# Substitutions in a nanobody against a universal stress protein

The target was a nucleotide-binding universal stress protein of the UspA family, from Actinomycetes.

Target sequence: MATRVVVATDGSLESLEAARALPGLLDAAHVEEVLVVAVLSPTAAVPFRDEIGSAGRPSPGPDPTSPSYRQEAESAVAVVAAALEGWAARVRTQVRSGSAAAEIVEAAEEFRGDLIVLASGSKGLTKTVLLGSTALRVQHSAPCSVLVWRPTRT

Starting nanobody, numbered sequentially along the chain: QVQLAETGGGLVQPGGARTLSCAASESSVRDLLMGWYRQAPGKPRELVAEIFTNGVINYGDSLKGRFTISRDNAANTVNLQMNNLAPEDTALYYCNAYEAGSGGVKQYWGQGTQVTVSS

Co-folded model of the target and the binder:
């Protein structure tokens, strides 16, 4: 059924678990290739690090497009790709930049994906009835089926 | 940083049982993807069992239901119950955890605990 699979990761544990769950959900013989995608968002909120009081040198928040963030995104896709090693015959990784949902959809279009796999938002979704905003936007615009991995409560 | 401490290893007679325990520090086991791996001499490290944050359990291919993984939130441990042990189960057993962090998922290993099955 699904032959080309896009696995989106935001570096979260939930996205890694989504990938590690795939062998129990899909038959490897029906999977042609997996593309693991991470998206660097230039508008992502930058965690405030209070270095003013401790080091006397103010530190700007992380630049989403900086080499350090790209290295982290490369590591994230590598961790997920490693989880699929030995199960899927072909696994590729890709780091994109832009709006998360838009870039995931575009990656799926370019890859000719049959299925997009992503995790729902972590604790926010378990406290509300809403899916994570990226998952909702991907479902709205996706060119193919979407599997949303959901954490169970408690 | 998460630290993992394995206990419960040792010498076991064939057919015996043993429970390994992995205590986590600096993080709750409820928030970790945790598992047990083993490495026999001359063989690659292999998955024995893992338990996802949502409670889904994944067992390694060769265990055939003799091993059971569980999470004990009160003790902050992940435990591996091993039954009907055979000499083939002799290995160094490692606890593993994945934790979400600011730079992505980080992986941690314990130092390992030896299980030796012999008469």
């Amino acid at each position: 059924m699904a032959t080309r699979v896009v696995v989106a990761t935001d570096g979260s544990l939930e996205s890694l678990e989504a990938a590690r769950a795939l062998p129990g959900l899909l038959d490897a013989a029906h999977v042609e290739e997996v593309l693991v995608v991470a998206v660097l968002s230039p508008t992502a909120a930058v965690p405030f690090r209070d270095e003013i009081g401790s080091a006397g040198r103010p530190s700007p928040g992380p630049d989403p497009t900086s080499p350090s963030y790209r290295q982290e995104a490369e590591s994230a896709v590598a961790v997920v790709a490693a989880a699929l090693e030995g199960w899927a015959a072909r696994v590729r990784t890709q780091v994109r930049s832009g709006s998360a949902a838009a870039e995931i959809v575009e990656a799926a279009e370019e890859f000719r994906g049959d299925l997009i796999v992503l995790a729902s938002g972590s604790k926010g979704l378990t406290k509300t009835v809403l899916l994570g905003s990226t998952a909702l936007r991907v479902q709205h615009s996706a060119p193919c089926s979407v599997l949303v991995w959901r954490p169970t409560r408690t | 940083q998460v630290q993992l401490a394995e206990t419960g290893g040792g010498l076991v007679q064939p057919g015996g049982a043993r429970t390994l325990s992995c205590a986590a520090s600096e993080s709750s086991v409820r928030d970790l993807l945790m598992g047990w791996y083993r490495q026999a001499p001359g063989k690659p490290r292999e998955l024995v069992a893992e338990i996802f944050t949502n409670g889904v359990i994944n067992y390694g291919d060769s265990l055939k239901g003799r091993f059971t993984i569980s999470r004990d939130n009160a003790a902050n441990t992940v435990n591996l119950q091993m039954n009907n042990l055979a000499p083939e189960d002799t290995a160094l057993y490692y606890c593993n955890a994945y934790e979400a962090g600011s730079g992505g998922v980080k992986q941690y290993w314990g130092q390992g605990t030896q299980v030796t099955v012999s008469s």

Binding was never measured; all structures and outcomes here are computed predictions.

1. S102P, in CDR3, improved the modelled interface, and this variant became the incumbent, the design on which further substitutions were made. Serine had only grazed target E72, and proline kept no lasting contact. Binder A100 gained packing against target L13 while binder L33 lost it, so any benefit was probably indirect, perhaps from a stiffer loop.

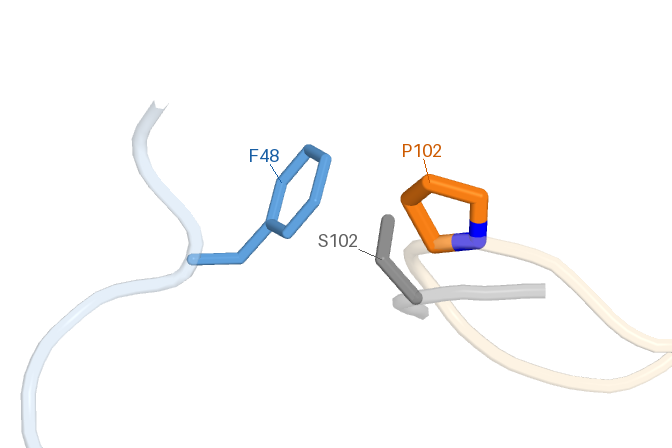
S102P near target F48, with the old side chain gray, the new one orange and the target blue. Only one of the repeated predictions is pictured each time, with dashes for its possible hydrogen bonds; the discussion ignores those that don't recur across predictions.

2. F52K+A100Y was predicted to be strongly deleterious. In CDR2, F52 had rested against the target's helical E17, R20 and A21 and strand residue W149; in CDR3, A100 had met target L13. The variant could not be placed reliably. Lysine may be repelled by target R20, but neither substitution was tested alone.

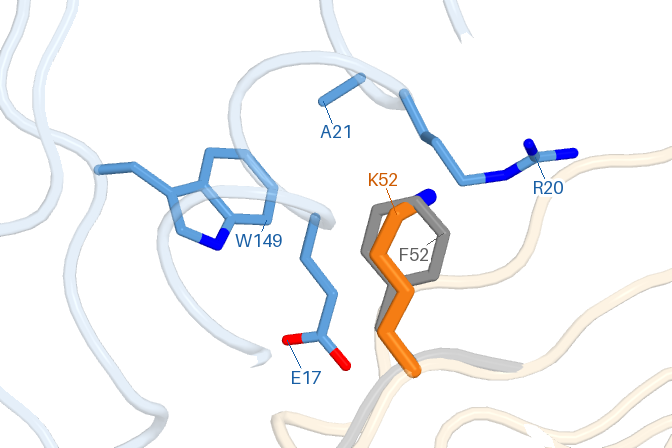
F52K overlaid on the incumbent's pose, with target E17, R20, A21 and W149.

3. With F52L, computed binding went down sharply, and no dependable binding mode remained. Leucine is hydrophobic but lacks the flat ring that had lain against target R20 and W149, suggesting that hydrophobicity alone was insufficient here.

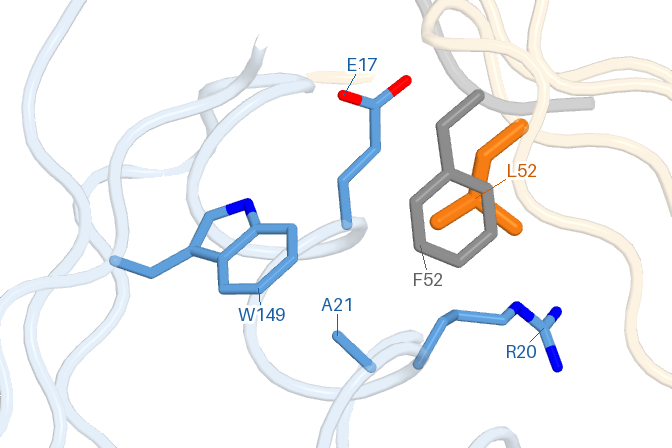
F52L among target E17, R20, A21 and W149.

4. R30H+F52Y made the modelled interaction much weaker and left the nanobody's position uncertain. R30, in CDR1, had made no persistent target contact, so suspicion fell on the hydroxyl added to the closely surrounded ring at 52, although the pair could not establish this.

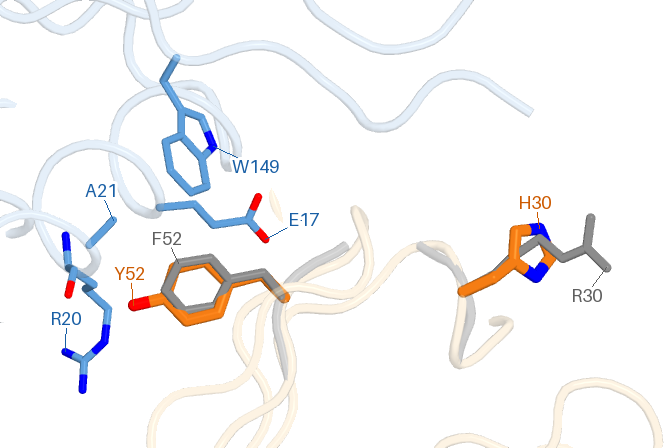
R30H+F52Y overlaid on the incumbent's pose, with target E17, R20, A21 and W149.

5. D31Y, in CDR1, was far inferior by the score. Aspartate had merely brushed target L13, yet the tyrosine variant had no convincing placement. So small a contact did not explain so large a loss.

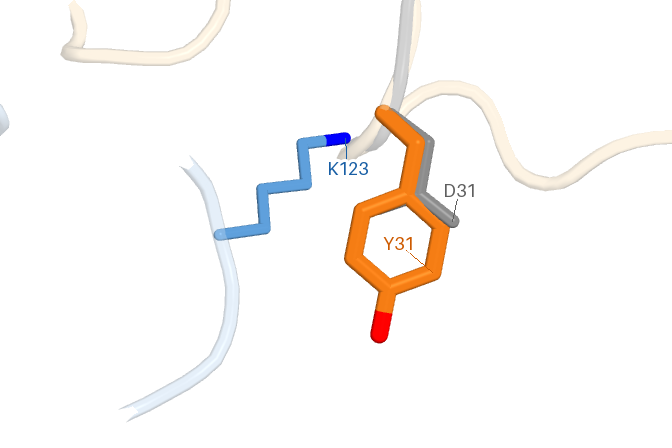
D31Y overlaid on the incumbent's pose, with target K123.

6. Under E50D+N54L, both in CDR2, the modelled interface deteriorated severely. E50 had packed against target R20 and formed a salt bridge with it, while N54 had touched target P151. No trustworthy complex emerged. The shorter aspartate may have fallen short of the arginine, or leucine may have suited the target loop poorly.

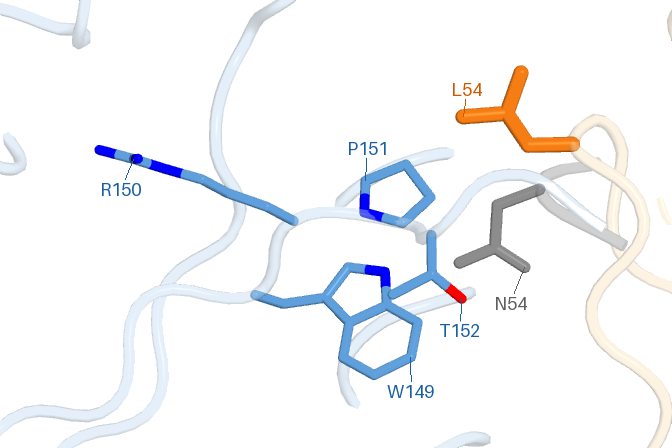
N54L beside target W149, R150, P151 and T152.

7. Y98E, in CDR3, sent computed binding steeply down. Tyrosine had covered target L16, whereas the variant found no settled orientation. A charged carboxylate was probably a poor partner for that hydrophobic side chain.

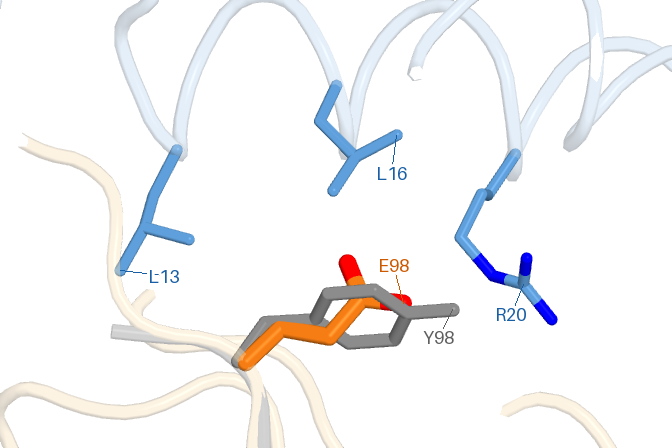
Y98E overlaid on the incumbent's pose, with target L13, L16 and R20.

8. N58R, in CDR2, was predicted to be beneficial and joined S102P in the incumbent. Asparagine had scarcely reached target R20; the longer arginine hydrogen-bonded to that residue's backbone and packed against target P23. These gains apparently outweighed both the proximity of two positive charges and the packing lost by binder L33, E50 and A100 against target L16, R20 and L13, respectively.

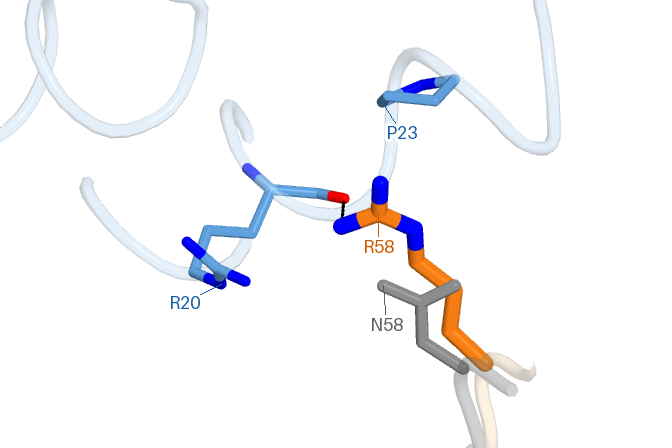
N58R with target R20 and P23.

9. Y98T weakened the modelled interaction. In the current incumbent, tyrosine lay against target L16 and R20 and hydrogen-bonded to the latter; threonine only skimmed target L13. The nanobody shifted, with its A100 replacing its V105 against that leucine. Together with Y98E, this suggested that the ring's reach and surface mattered.

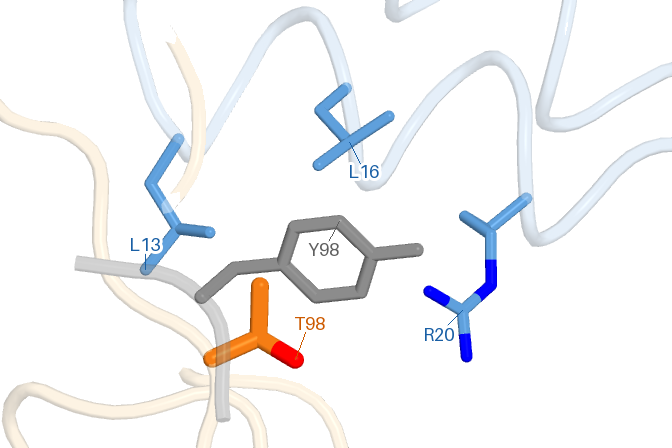
Y98T with target L13, L16 and R20.

10. F52W was much inferior by the score. Phenylalanine's contacts with the target helix and W149 gave way to an unreliable arrangement. Aromatic character was evidently not enough, and the larger indole may not have fitted.

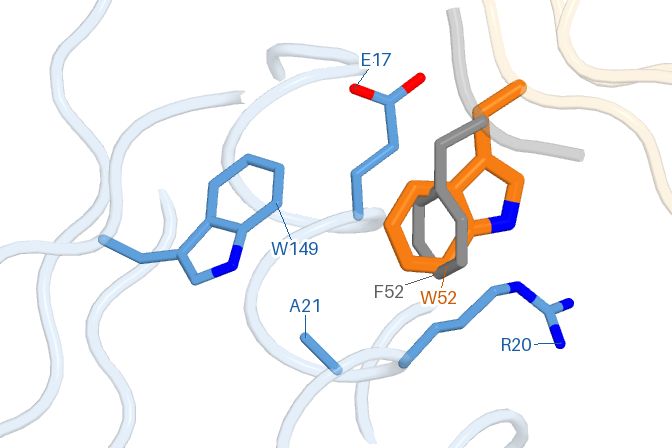
F52W among target E17, R20, A21 and W149.

11. T53D+G103S caused the modelled interface to deteriorate greatly, leaving no credible docking. In CDR2, T53 had packed against target E17 and made hydrogen bonds to it, including through the backbone; G103, in CDR3, had no stable contact. Repulsion between aspartate and the target glutamate was a plausible cause, though it was not isolated.

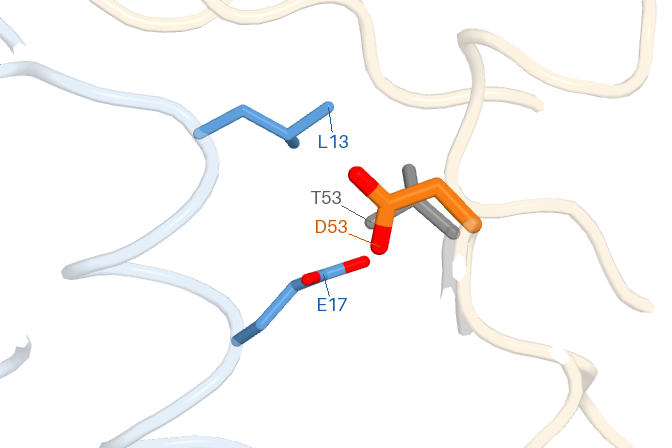
T53D overlaid on the incumbent's pose, with target L13 and E17.

12. F52L, tried again with R58 now present in the binder, was once more predicted to be highly deleterious. The complex was poorly defined, so the arginine's added contacts apparently could not compensate for losing the ring against target E17, R20, A21 and W149.

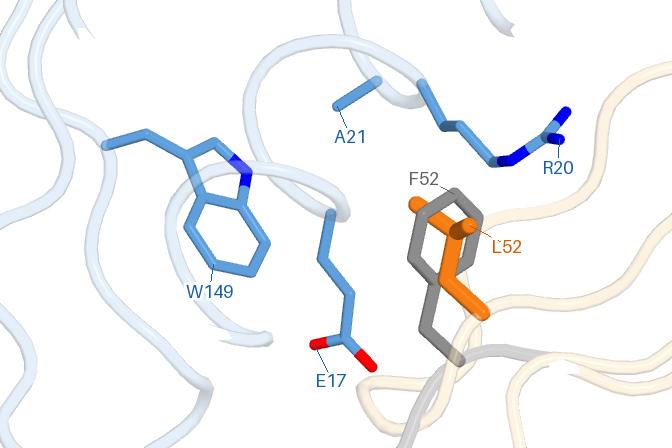
F52L with target E17, R20, A21 and W149.

13. With R58P+G103E, computed binding went far down, and the nanobody's placement became doubtful. Proline cannot reproduce arginine's hydrogen bond to the target R20 backbone or its long reach toward target P23, and it may have distorted CDR2. Binder G103 had no regular partner, but harm from glutamate there could not be excluded.

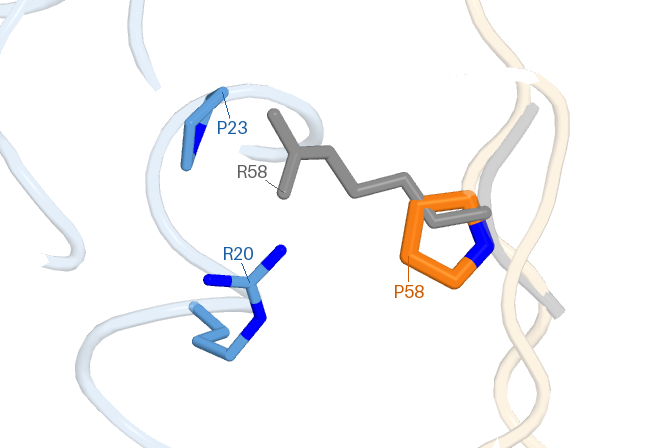
R58P overlaid on the incumbent's pose, with target R20 and P23.

14. T53R made the modelled interaction far weaker. Although arginine is opposite in charge to target E17, no reliable interface replaced threonine's hydrogen bonds to that residue. Read alongside the T53D variant, this suggested that compact hydrogen-bonding geometry mattered more than charge complementarity.

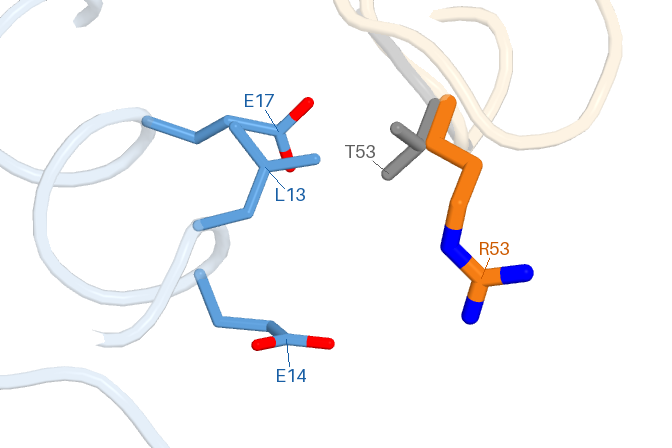
T53R overlaid on the incumbent's pose, with target L13, E14 and E17.

15. V56Y, in CDR2, was superior by the score and was carried into the incumbent. Valine had touched only target W149. As the nanobody repositioned, tyrosine kept that contact and reached target A21 and L25, probably helping by covering more of the hydrophobic surface there.

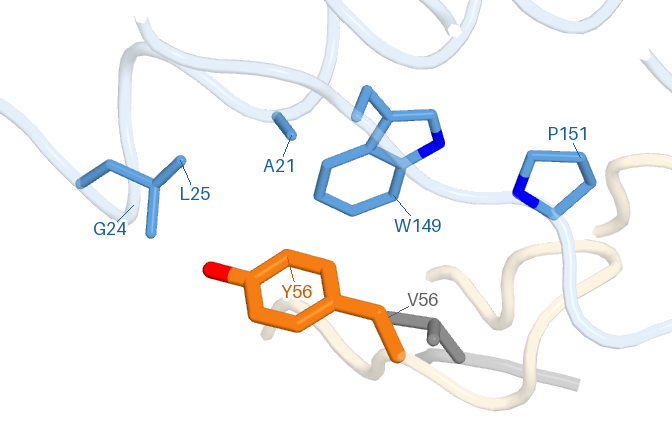
V56Y with target A21, G24, L25, W149 and P151.

16. G101T, in CDR3, was predicted to be roughly neutral and was not retained. Glycine had made glancing contact with target D50 and E51, and threonine had no consistent partner, in keeping with a peripheral position.

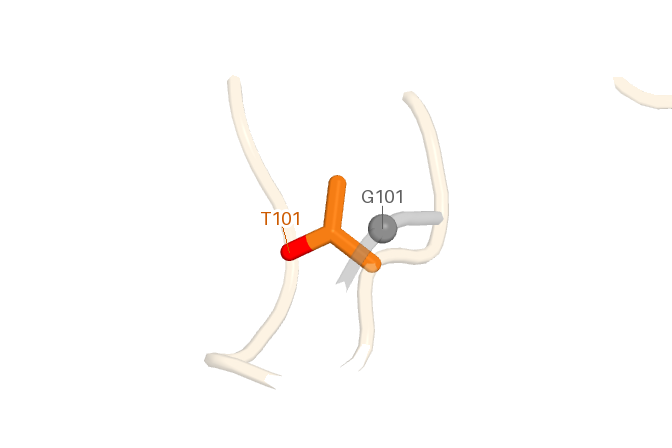
G101T, with no target residue near enough to draw.

17. F52Q+N54S improved the modelled interface, and both substitutions entered the incumbent. Glutamine gave up phenylalanine's packing against target R20 and A21 but still lay against target E17 and W149, adding hydrogen bonds to the former's backbone and to the latter. N54 had contacted target W149, P151 and T152 and bonded to the target R150 backbone; serine kept P151 and made backbone hydrogen bonds with target T154. The pose also moved: binder L33 regained target L13 and L16, and binder E50 again packed against target R20, while binder Y56 lost target A21 and binder Y98 lost target R20. New hydrogen bonds may have compensated for the missing ring, but neither substitution could be credited alone.

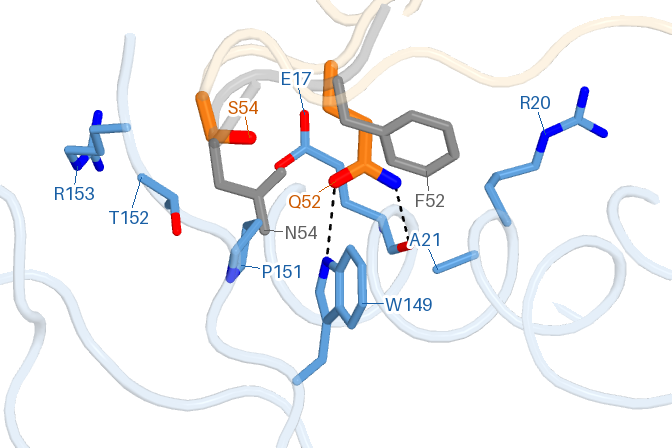
F52Q+N54S with target E17, R20, A21, W149, P151, T152 and R153.

The best design overall carried F52Q+N54S+V56Y+N58R+S102P. It was far superior to the starting nanobody by the score, and its interface was predicted with confidence.

Final sequence: QVQLAETGGGLVQPGGARTLSCAASESSVRDLLMGWYRQAPGKPRELVAEIQTSGYIRYGDSLKGRFTISRDNAANTVNLQMNNLAPEDTALYYCNAYEAGPGGVKQYWGQGTQVTVSS

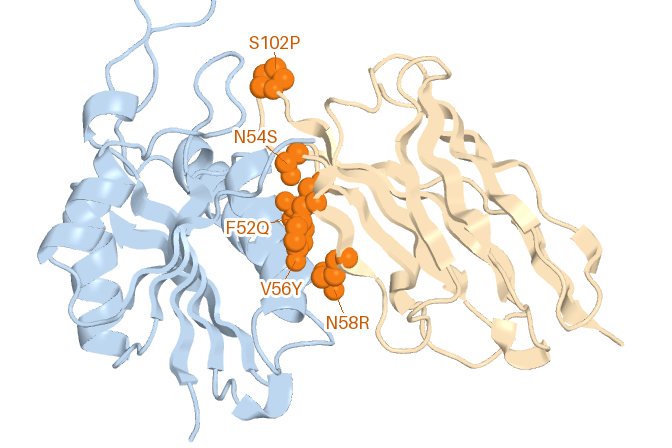
The final complex, with the target pale blue, the binder pale orange and side chains that differ from the start as orange spheres.

The predictions favored a binder that used CDR2 to grip the target helix around E17 and R20, together with target W149 and the following loop. Target E17 was best served by a small, neutral hydrogen-bonding residue, binder T53. Target R20 took a salt bridge from binder E50, a hydrogen bond from framework Y37 and, at its backbone, another from the long donor R58. Against target W149 and P151, an aromatic residue suited binder position 56. Position 52 accommodated phenylalanine, but glutamine paired with serine at 54 was preferred. Hydrophobic binder side chains at L33, Y98 and V105 covered target L13 and L16, and proline was favored at 102 without a lasting contact of its own.

The predictions disfavored leucine or tryptophan at binder position 52, arginine at 53, tyrosine at 31, and glutamate or threonine in place of the ring at 98. Lysine or tyrosine at 52, aspartate at 50 or 53, leucine at 54 and proline at 58 also looked best avoided, with less certainty because each appeared only alongside another substitution.